The target is a DUF7674 domain-containing protein from Weeksellaceae.

Target sequence: MNYLQAVQEITEVVPDFENEVKNITIQNSYSIIRTFTDRIKNMIRQNDRNLLFRSLQKMDKIYTDGDPVLKNAIENTFICSLDNCTVFCSKEYRKMIFSHISDNLRNTYSRQIYSHGI

Starting binder sequence: SEEEEREIKRKALRVLRFMKRQAKKKGSDELVAAVNAAMKFVEEGTADIYPEMDKIFDALYDALLDIEQ

Predicted starting complex, target first:
Amino acid sequence: MNYLQAVQEITEVVPDFENEVKNITIQNSYSIIRTFTDRIKNMIRQNDRNLLFRSLQKMDKIYTDGDPVLKNAIENTFICSLDNCTVFCSKEYRKMIFSHISDNLRNTYSRQIYSHGI
Amino acid sequence: SEEEEREIKRKALRVLRFMKRQAKKKGSDELVAAVNAAMKFVEEGTADIYPEMDKIFDALYDALLDIEQ
């Protein structure tokens, strides 16, 4: 899966996503995943749990099926931003969000947190 | 809850320390100063400022991502 295919996958959950990314000056794996991550952060703030959990499932599919550049974009953008996305959530809400992140993505997050949280 | 507020402050400071390390790696003295100012604001603030801090954290993270690697 390249980043163009990822746009189609994300648009299944976020219908206006394709139109939003057309306004991005430089389209690549990083700009696409950054835009999707910003949308997920807003879903967290709005307590839109149905859309949030469907979006987290879509992020996992893109990570699993994505090419190396797309996987790297998810690791360096979405995974790195998880603490930023959830820092001001209640303990219970943050725990619930993380329980809906796939084991694969959660393991990647754990590896990054141990390398930075010393 | 007072305990919850302390936990949020710890997490917020951990996030800001990560951003500071990345800003230093990328050589941005301006972003380092902005992160330091945000750390002070987190330490002195109460739960009332968390929506504003959430927006500040977004701006700091976006600035970090915009810096050429």

All structures and binding effects described here are inferred by computation, not observed in experiments.

The first variant changes Y to L at position 50, in the binder's third helix, where the tyrosine rests against target F88. The edit is predicted to be damaging, so the starting design remains the current lead. No reliable bound arrangement emerges for this variant. Leucine may be a poor substitute for a ring beside F88, but there are no contacts to check that against.

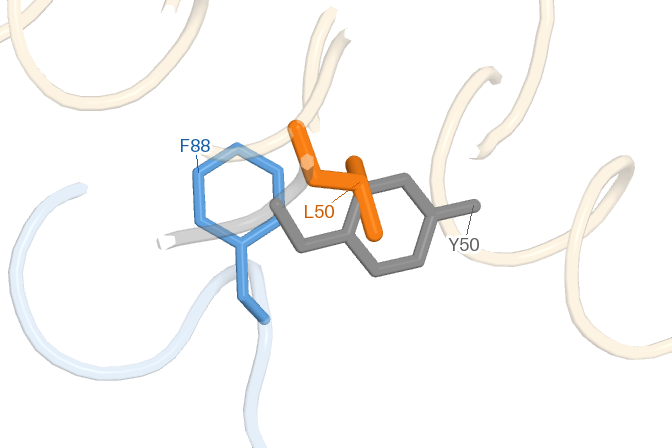
Y to L at binder position 50, with the old side chain in gray, the new one in orange and target F88 in blue. The close-ups each come from a single predicted structure, whose polar contacts are dashed; only those that persist from model to model count as bonds in the text.

In the first helix, V to T at position 15 alters a residue that lies against target D83 and N84. This is also predicted to be damaging, and the binder cannot be placed with confidence. Threonine is about the size of valine, so the likely cost is putting a hydroxyl where a methyl was packed.

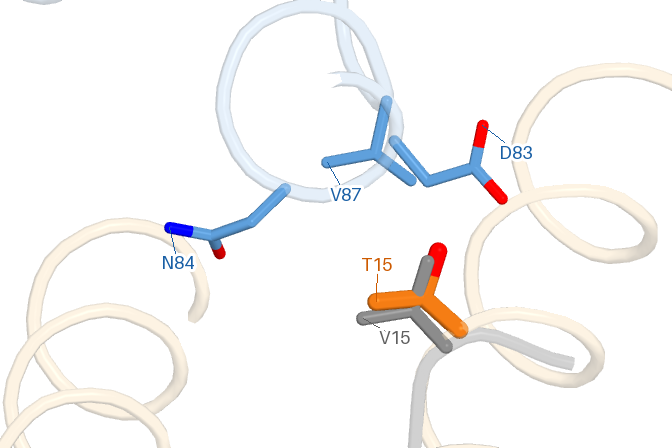
V to T at position 15, with target D83, N84 and V87.

The next variant combines K to R at position 11 with Y to M at position 61. Binder K11, in the first helix, sits near the like charge of target R94, while Y61, in the third, hydrogen-bonds to the backbone of target T77 and leans on C80 and S81. The pair is predicted to be strongly advantageous and becomes the current lead. R11 is still close to target R94, but now packs against it and V87 and hydrogen-bonds to the backbone of T86, V87 and C89. M61 gives up the tyrosine's hydrogen bond and settles against target S81 and N84. Arginine's broad array of donors plausibly suits the loop backbone, although this comparison cannot divide the credit between the edits.

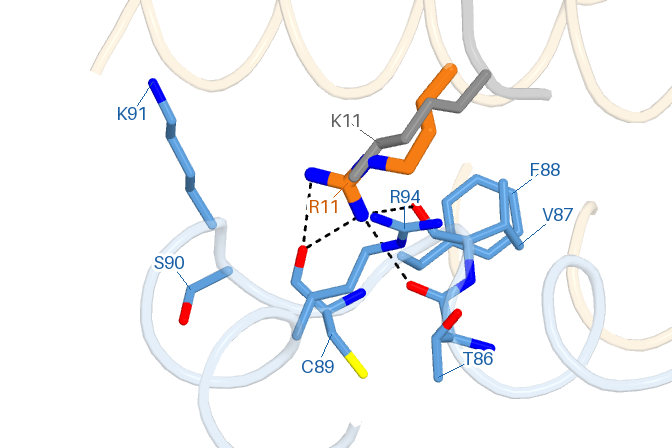
K to R at position 11, with the target stretch from T86 to K91 and R94.

Two third-helix edits come together, Y to M at position 50 and F to I at position 57. Both original rings touch target F88, and F57 also meets V87. The prediction is that the combination is severely damaging. M50 still reaches F88, whereas I57 contacts target N84 in place of V87 and F88. Poorer coverage of that hydrophobic loop is a possible cause, but either edit could be responsible.

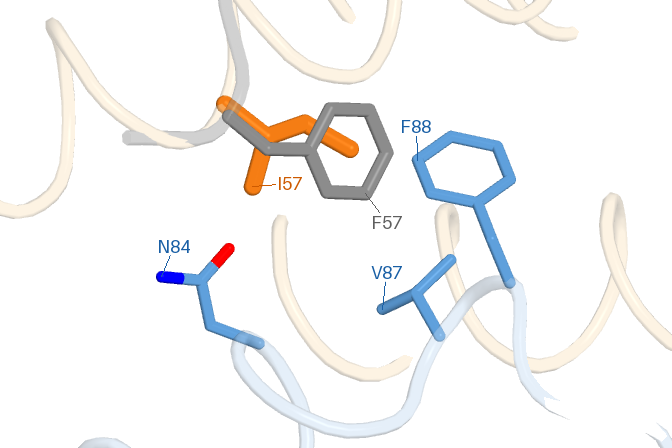
F to I at position 57, with target N84, V87 and F88.

M to Y at position 19 replaces a first-helix methionine that only grazes target N84. This variant is predicted to be strongly damaging. Tyrosine makes no more of that contact, and the changes appear elsewhere. Binder D58 loses its packing on target K41 and its salt bridge to R45, and binder V15 leaves target V87. New contacts from binder D54 to target K41 and from binder F57 to target N84 apparently do not compensate. The bulky ring may shift how the helices sit.

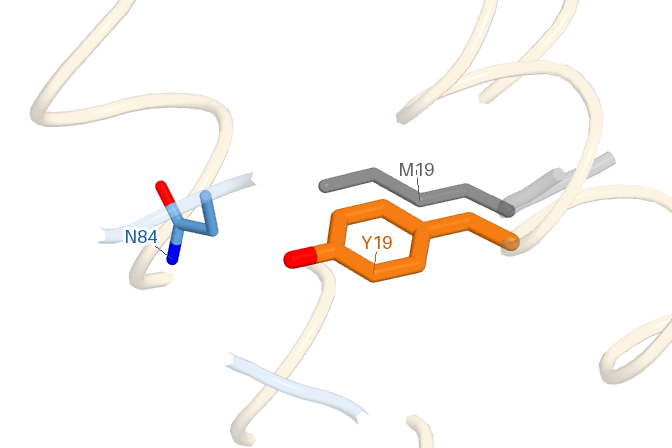
M to Y at position 19, with target N84.

In the second helix, A to K at position 33 changes a residue with no persistent target contact. The edit is predicted to be tolerated, with no real gain, and is not kept. Lysine does not engage the target either, which probably explains the indifference.

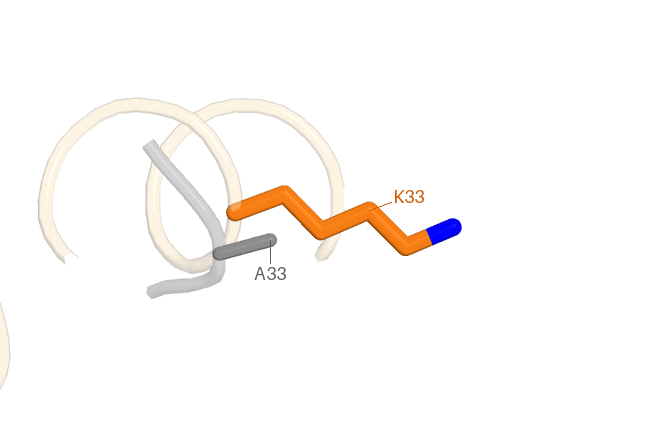
A to K at position 33, with no target residue near enough to draw.

E to L at position 68 falls near the end of the third helix, where the glutamate has no lasting contact with the target. It is predicted to be advantageous and joins the current lead. Leucine only brushes target N76 and C80, too little to explain the gain on its own. Removing a charge from an acidic stretch of the binder, or leucine's liking for helices, may contribute.

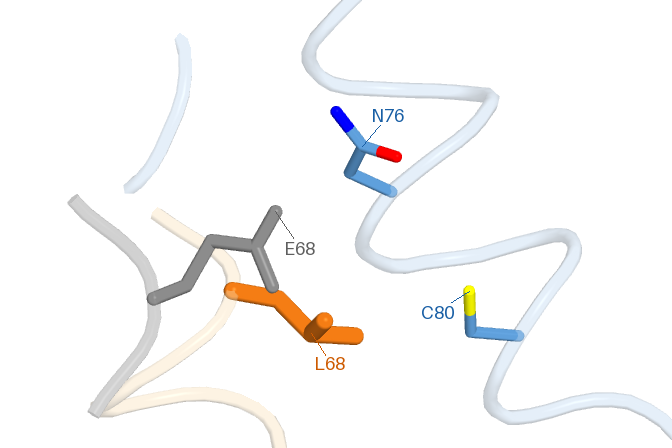
E to L at position 68, with target N76 and C80.

R to L at position 11 replaces the arginine that bonds to the backbone of target T86, V87 and C89 and lies against V87 and R94. The change is predicted to be damaging. Leucine preserves the packing and removes the like-charge pairing with R94, but its side chain cannot hydrogen-bond. Binder R14 picks up a salt bridge to target D83 and a hydrogen bond to Y109, while binder D62 comes near the like charge of target D38. The result suggests that arginine's bonds to the loop are worth more than any repulsion it suffers.

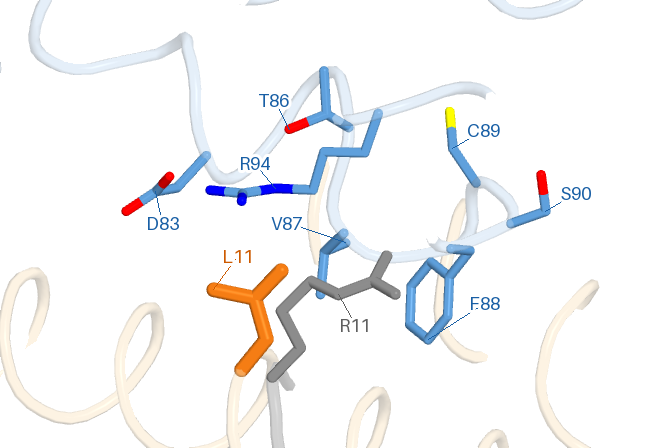
R to L at position 11, with target D83, T86 through S90, and R94.

Midway along the third helix, D to P at position 58 replaces an aspartate that forms salt bridges with target K41 and R45 and a hydrogen bond with N84. The variant is predicted to be severely damaging, and it yields no trustworthy model of the complex. Proline lacks both the charge and the backbone NH that a helix needs, so it probably harms the contacts and the helix that presents them.

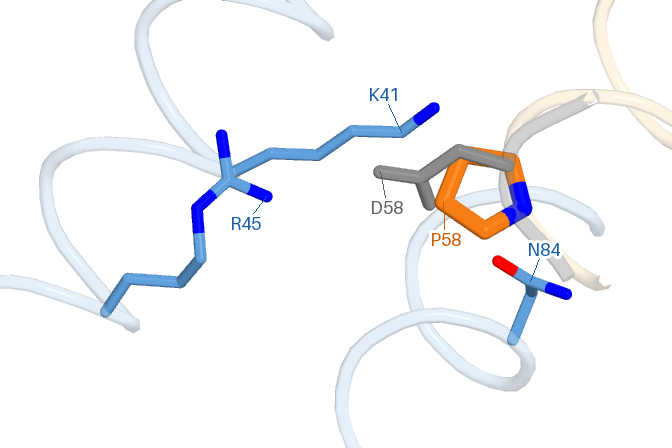
D to P at position 58, with target K41, R45 and N84.

Y to F at position 50 removes the hydroxyl from a tyrosine that, in the current lead, has no consistent target contact. This is predicted to be tolerated, and with little to choose between them, tyrosine stays. Phenylalanine lies against target F88. Taken with the earlier leucine variant, this suggests that the ring matters more than the hydroxyl.

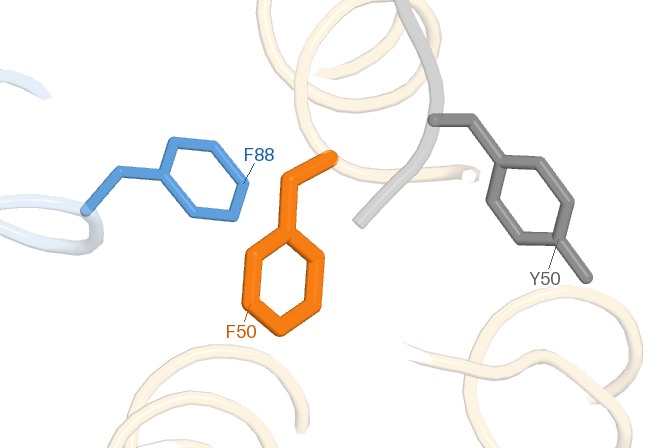
Y to F at position 50, with target F88.

F to L at position 57 exchanges the ring resting on target V87 and F88 for a smaller aliphatic group. Predicted to be advantageous, the edit is carried into the current lead. Leucine retains only the V87 contact, and binder V15 loses its own contact with V87, so added packing does not explain the gain. Leucine may simply fit with less strain.

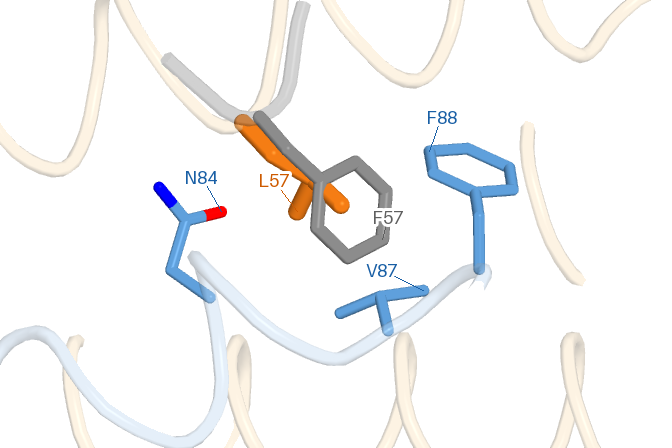
F to L at position 57, with target N84, V87 and F88.

Back in the first helix, I to T at position 8 alters another side chain that meets target F88. The predicted effect is damaging. Threonine still touches the ring, but binder R11 loses its hydrogen bond to the backbone of target V87. A smaller, more polar residue probably supports F88 less well and may loosen the neighboring hold on the loop.

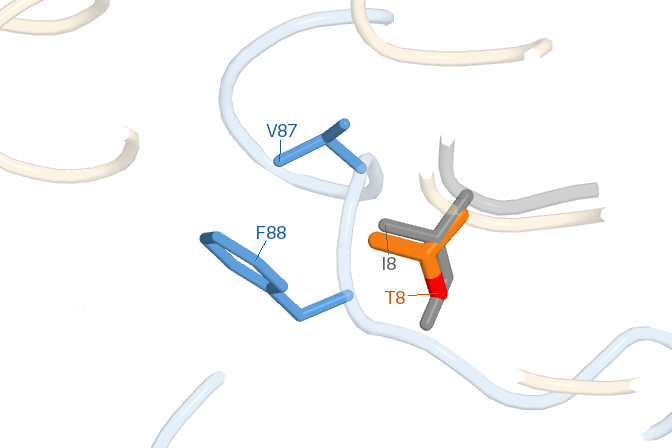
I to T at position 8, with target V87 and F88.

Farther along that helix, R to Q at position 21 changes a residue lying against target H116. The edit is predicted to be tolerated and leaves the current lead as it is. Glutamine keeps the packing and adds a hydrogen bond to the H116 backbone, which may earn little if it only replaces a bond to water.

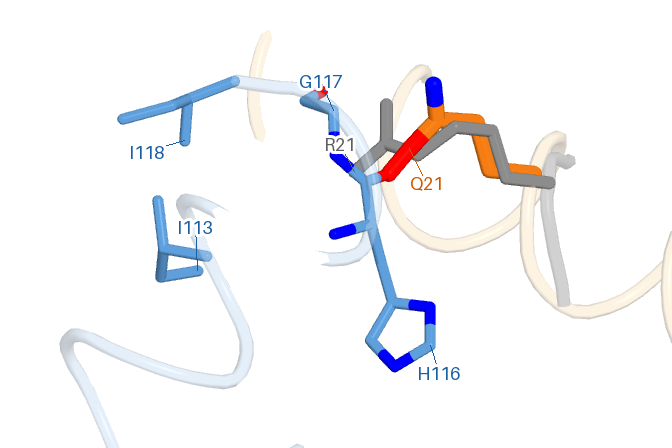
R to Q at position 21, with target I113, H116, G117 and I118.

L to Y at position 57 puts a ring where leucine touches target V87. This is predicted to be strongly damaging. Tyrosine reaches both V87 and F88, and binder V15 regains target V87, so the contacts alone do not account for the result. Since phenylalanine also trails leucine, the site may be tight for a ring, and a hydroxyl could add the cost of burying a polar group.

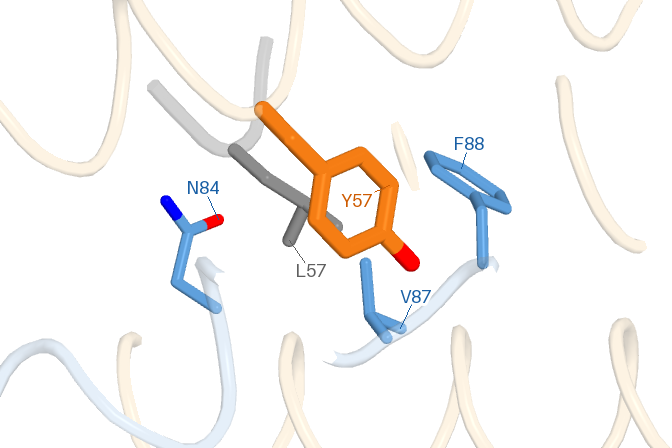
L to Y at position 57, with target N84, V87 and F88.

Another variant pairs F to N at position 18 with Q to V at position 69. F18, in the first helix, lies against target C80 and I113, and Q69, at the binder's tail, meets target Y30. Together the edits are predicted to be severely damaging. Both new residues only skim those partners, and binder M61 comes away from target C80 and N84. Losing the phenylalanine's hydrophobic surface is a plausible cause, but its effect cannot be separated from that of the tail edit.

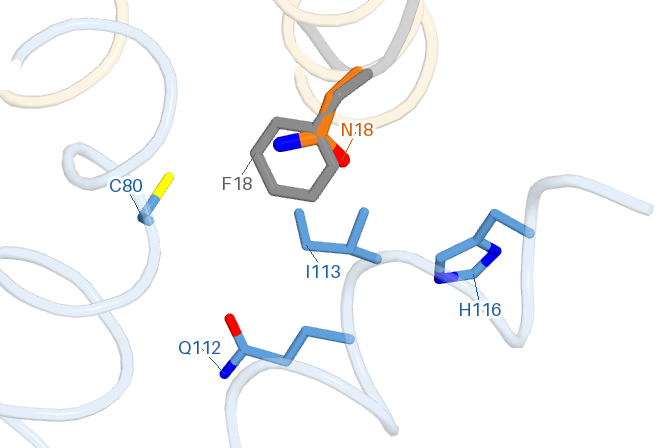
F to N at position 18, with target C80, Q112, I113 and H116.

L to D at position 65 places an acid in the third helix, where leucine packs against target R34 and T77. The edit is predicted to be strongly damaging. Aspartate forms a salt bridge with R34 but gives up the packing, and losses run along the helix: binder L57, D58 and M61 part from target V87, R45 and N84, respectively. Meanwhile the first helix gains contacts with target K91 and V87. The binder seems to shift, suggesting that leucine seats this end better than a charge pair can.

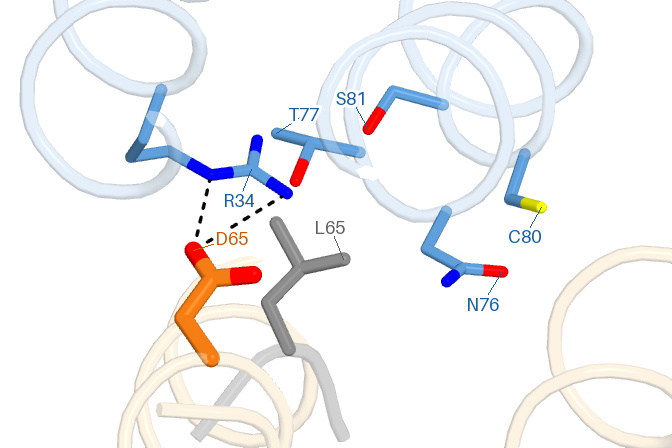
L to D at position 65, with target R34, N76, T77, C80 and S81.

R to A at position 21 trims away most of the side chain resting on target H116. The truncation is predicted to be tolerated and is not carried forward. Alanine hardly reaches H116, but neighboring binder Q22 gains a hydrogen bond to it. As with glutamine, the implication is that little depends on this arginine.

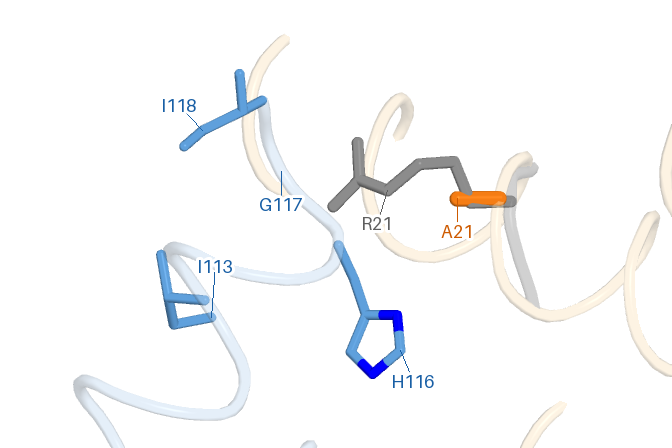
R to A at position 21, with target I113, H116, G117 and I118.

D to M at position 54 replaces a third-helix aspartate that forms a salt bridge with target R45 and touches F88. This variant is predicted to be advantageous and becomes the current lead. Methionine forfeits the salt bridge and packs against both R45 and F88. A flexible nonpolar chain probably suits the space between an aromatic ring and an arginine's stem, particularly as binder D58 still pairs with the charge of R45.

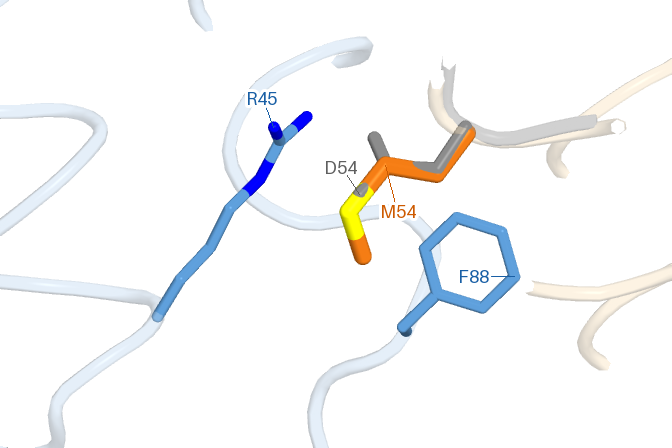
D to M at position 54, with target R45 and F88.

Q to I at position 22 changes a first-helix residue in glancing contact with target H116. It is predicted to be tolerated, and the current lead stands. Isoleucine has no sustained target contact, while binder R21 gains a hydrogen bond to the backbone of target Q112. This edge of the interface appears able to trade contacts at little cost.

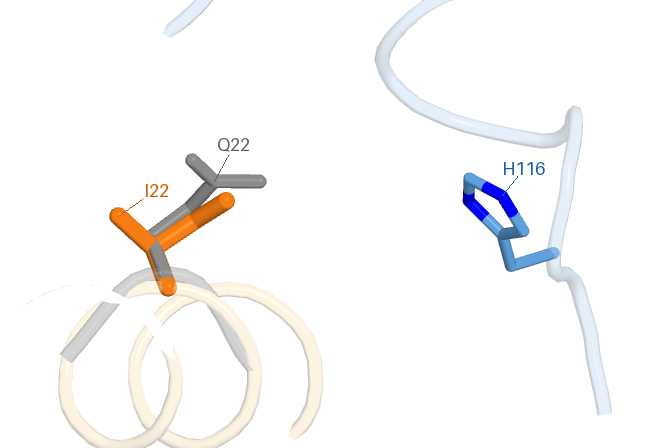
Q to I at position 22, with target H116.

The best design overall carries K to R at position 11, D to M at position 54, F to L at position 57, Y to M at position 61 and E to L at position 68. It is predicted to be far better than the start, and its interface is modelled with confidence.

Final binder sequence: SEEEEREIKRRALRVLRFMKRQAKKKGSDELVAAVNAAMKFVEEGTADIYPEMMKILDALMDALLDILQ

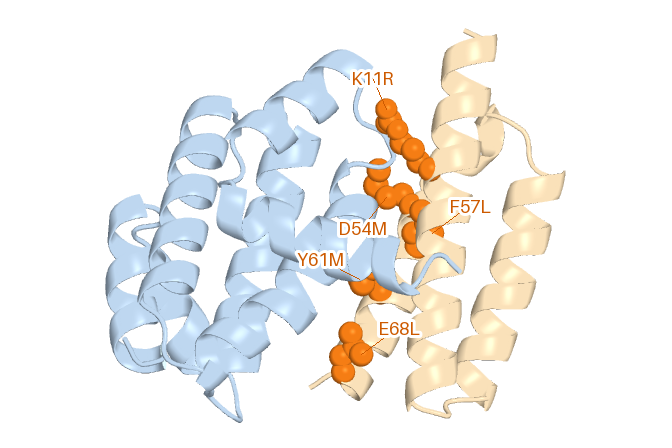
The final complex, with the target in pale blue, the binder in pale orange and side chains that differ from the start as orange spheres.

The predictions favor a binder that holds the target's T86 to C89 loop by both backbone and side chains. Arginine at binder position 11 supplies the hydrogen bonds, while nonpolar residues surround target V87 and F88: isoleucine at 8, an aromatic ring at 50, methionine at 54 and leucine at 57, along with the untested M53. Fit seems to count for more than bulk at 57, where leucine does better than phenylalanine or tyrosine.

Beside the loop, the favored design covers target C80 to N84 with binder V15, F18 and M61, though the last two are varied only in paired edits. Binder D58 pairs with target K41 and R45. At target R34, the unvaried binder D62 and D66 provide the charge, while position 65 does better with leucine than with another acid. Leucine is also preferred to glutamate at 68.

Binder positions 21, 22 and 33 accept the substitutions tried. The predictions argue against polar replacements at 8, 15 and 65, loss of the hydrogen-bond donor at 11, tyrosine at 19 or 57, and proline at 58 in the middle of the third helix.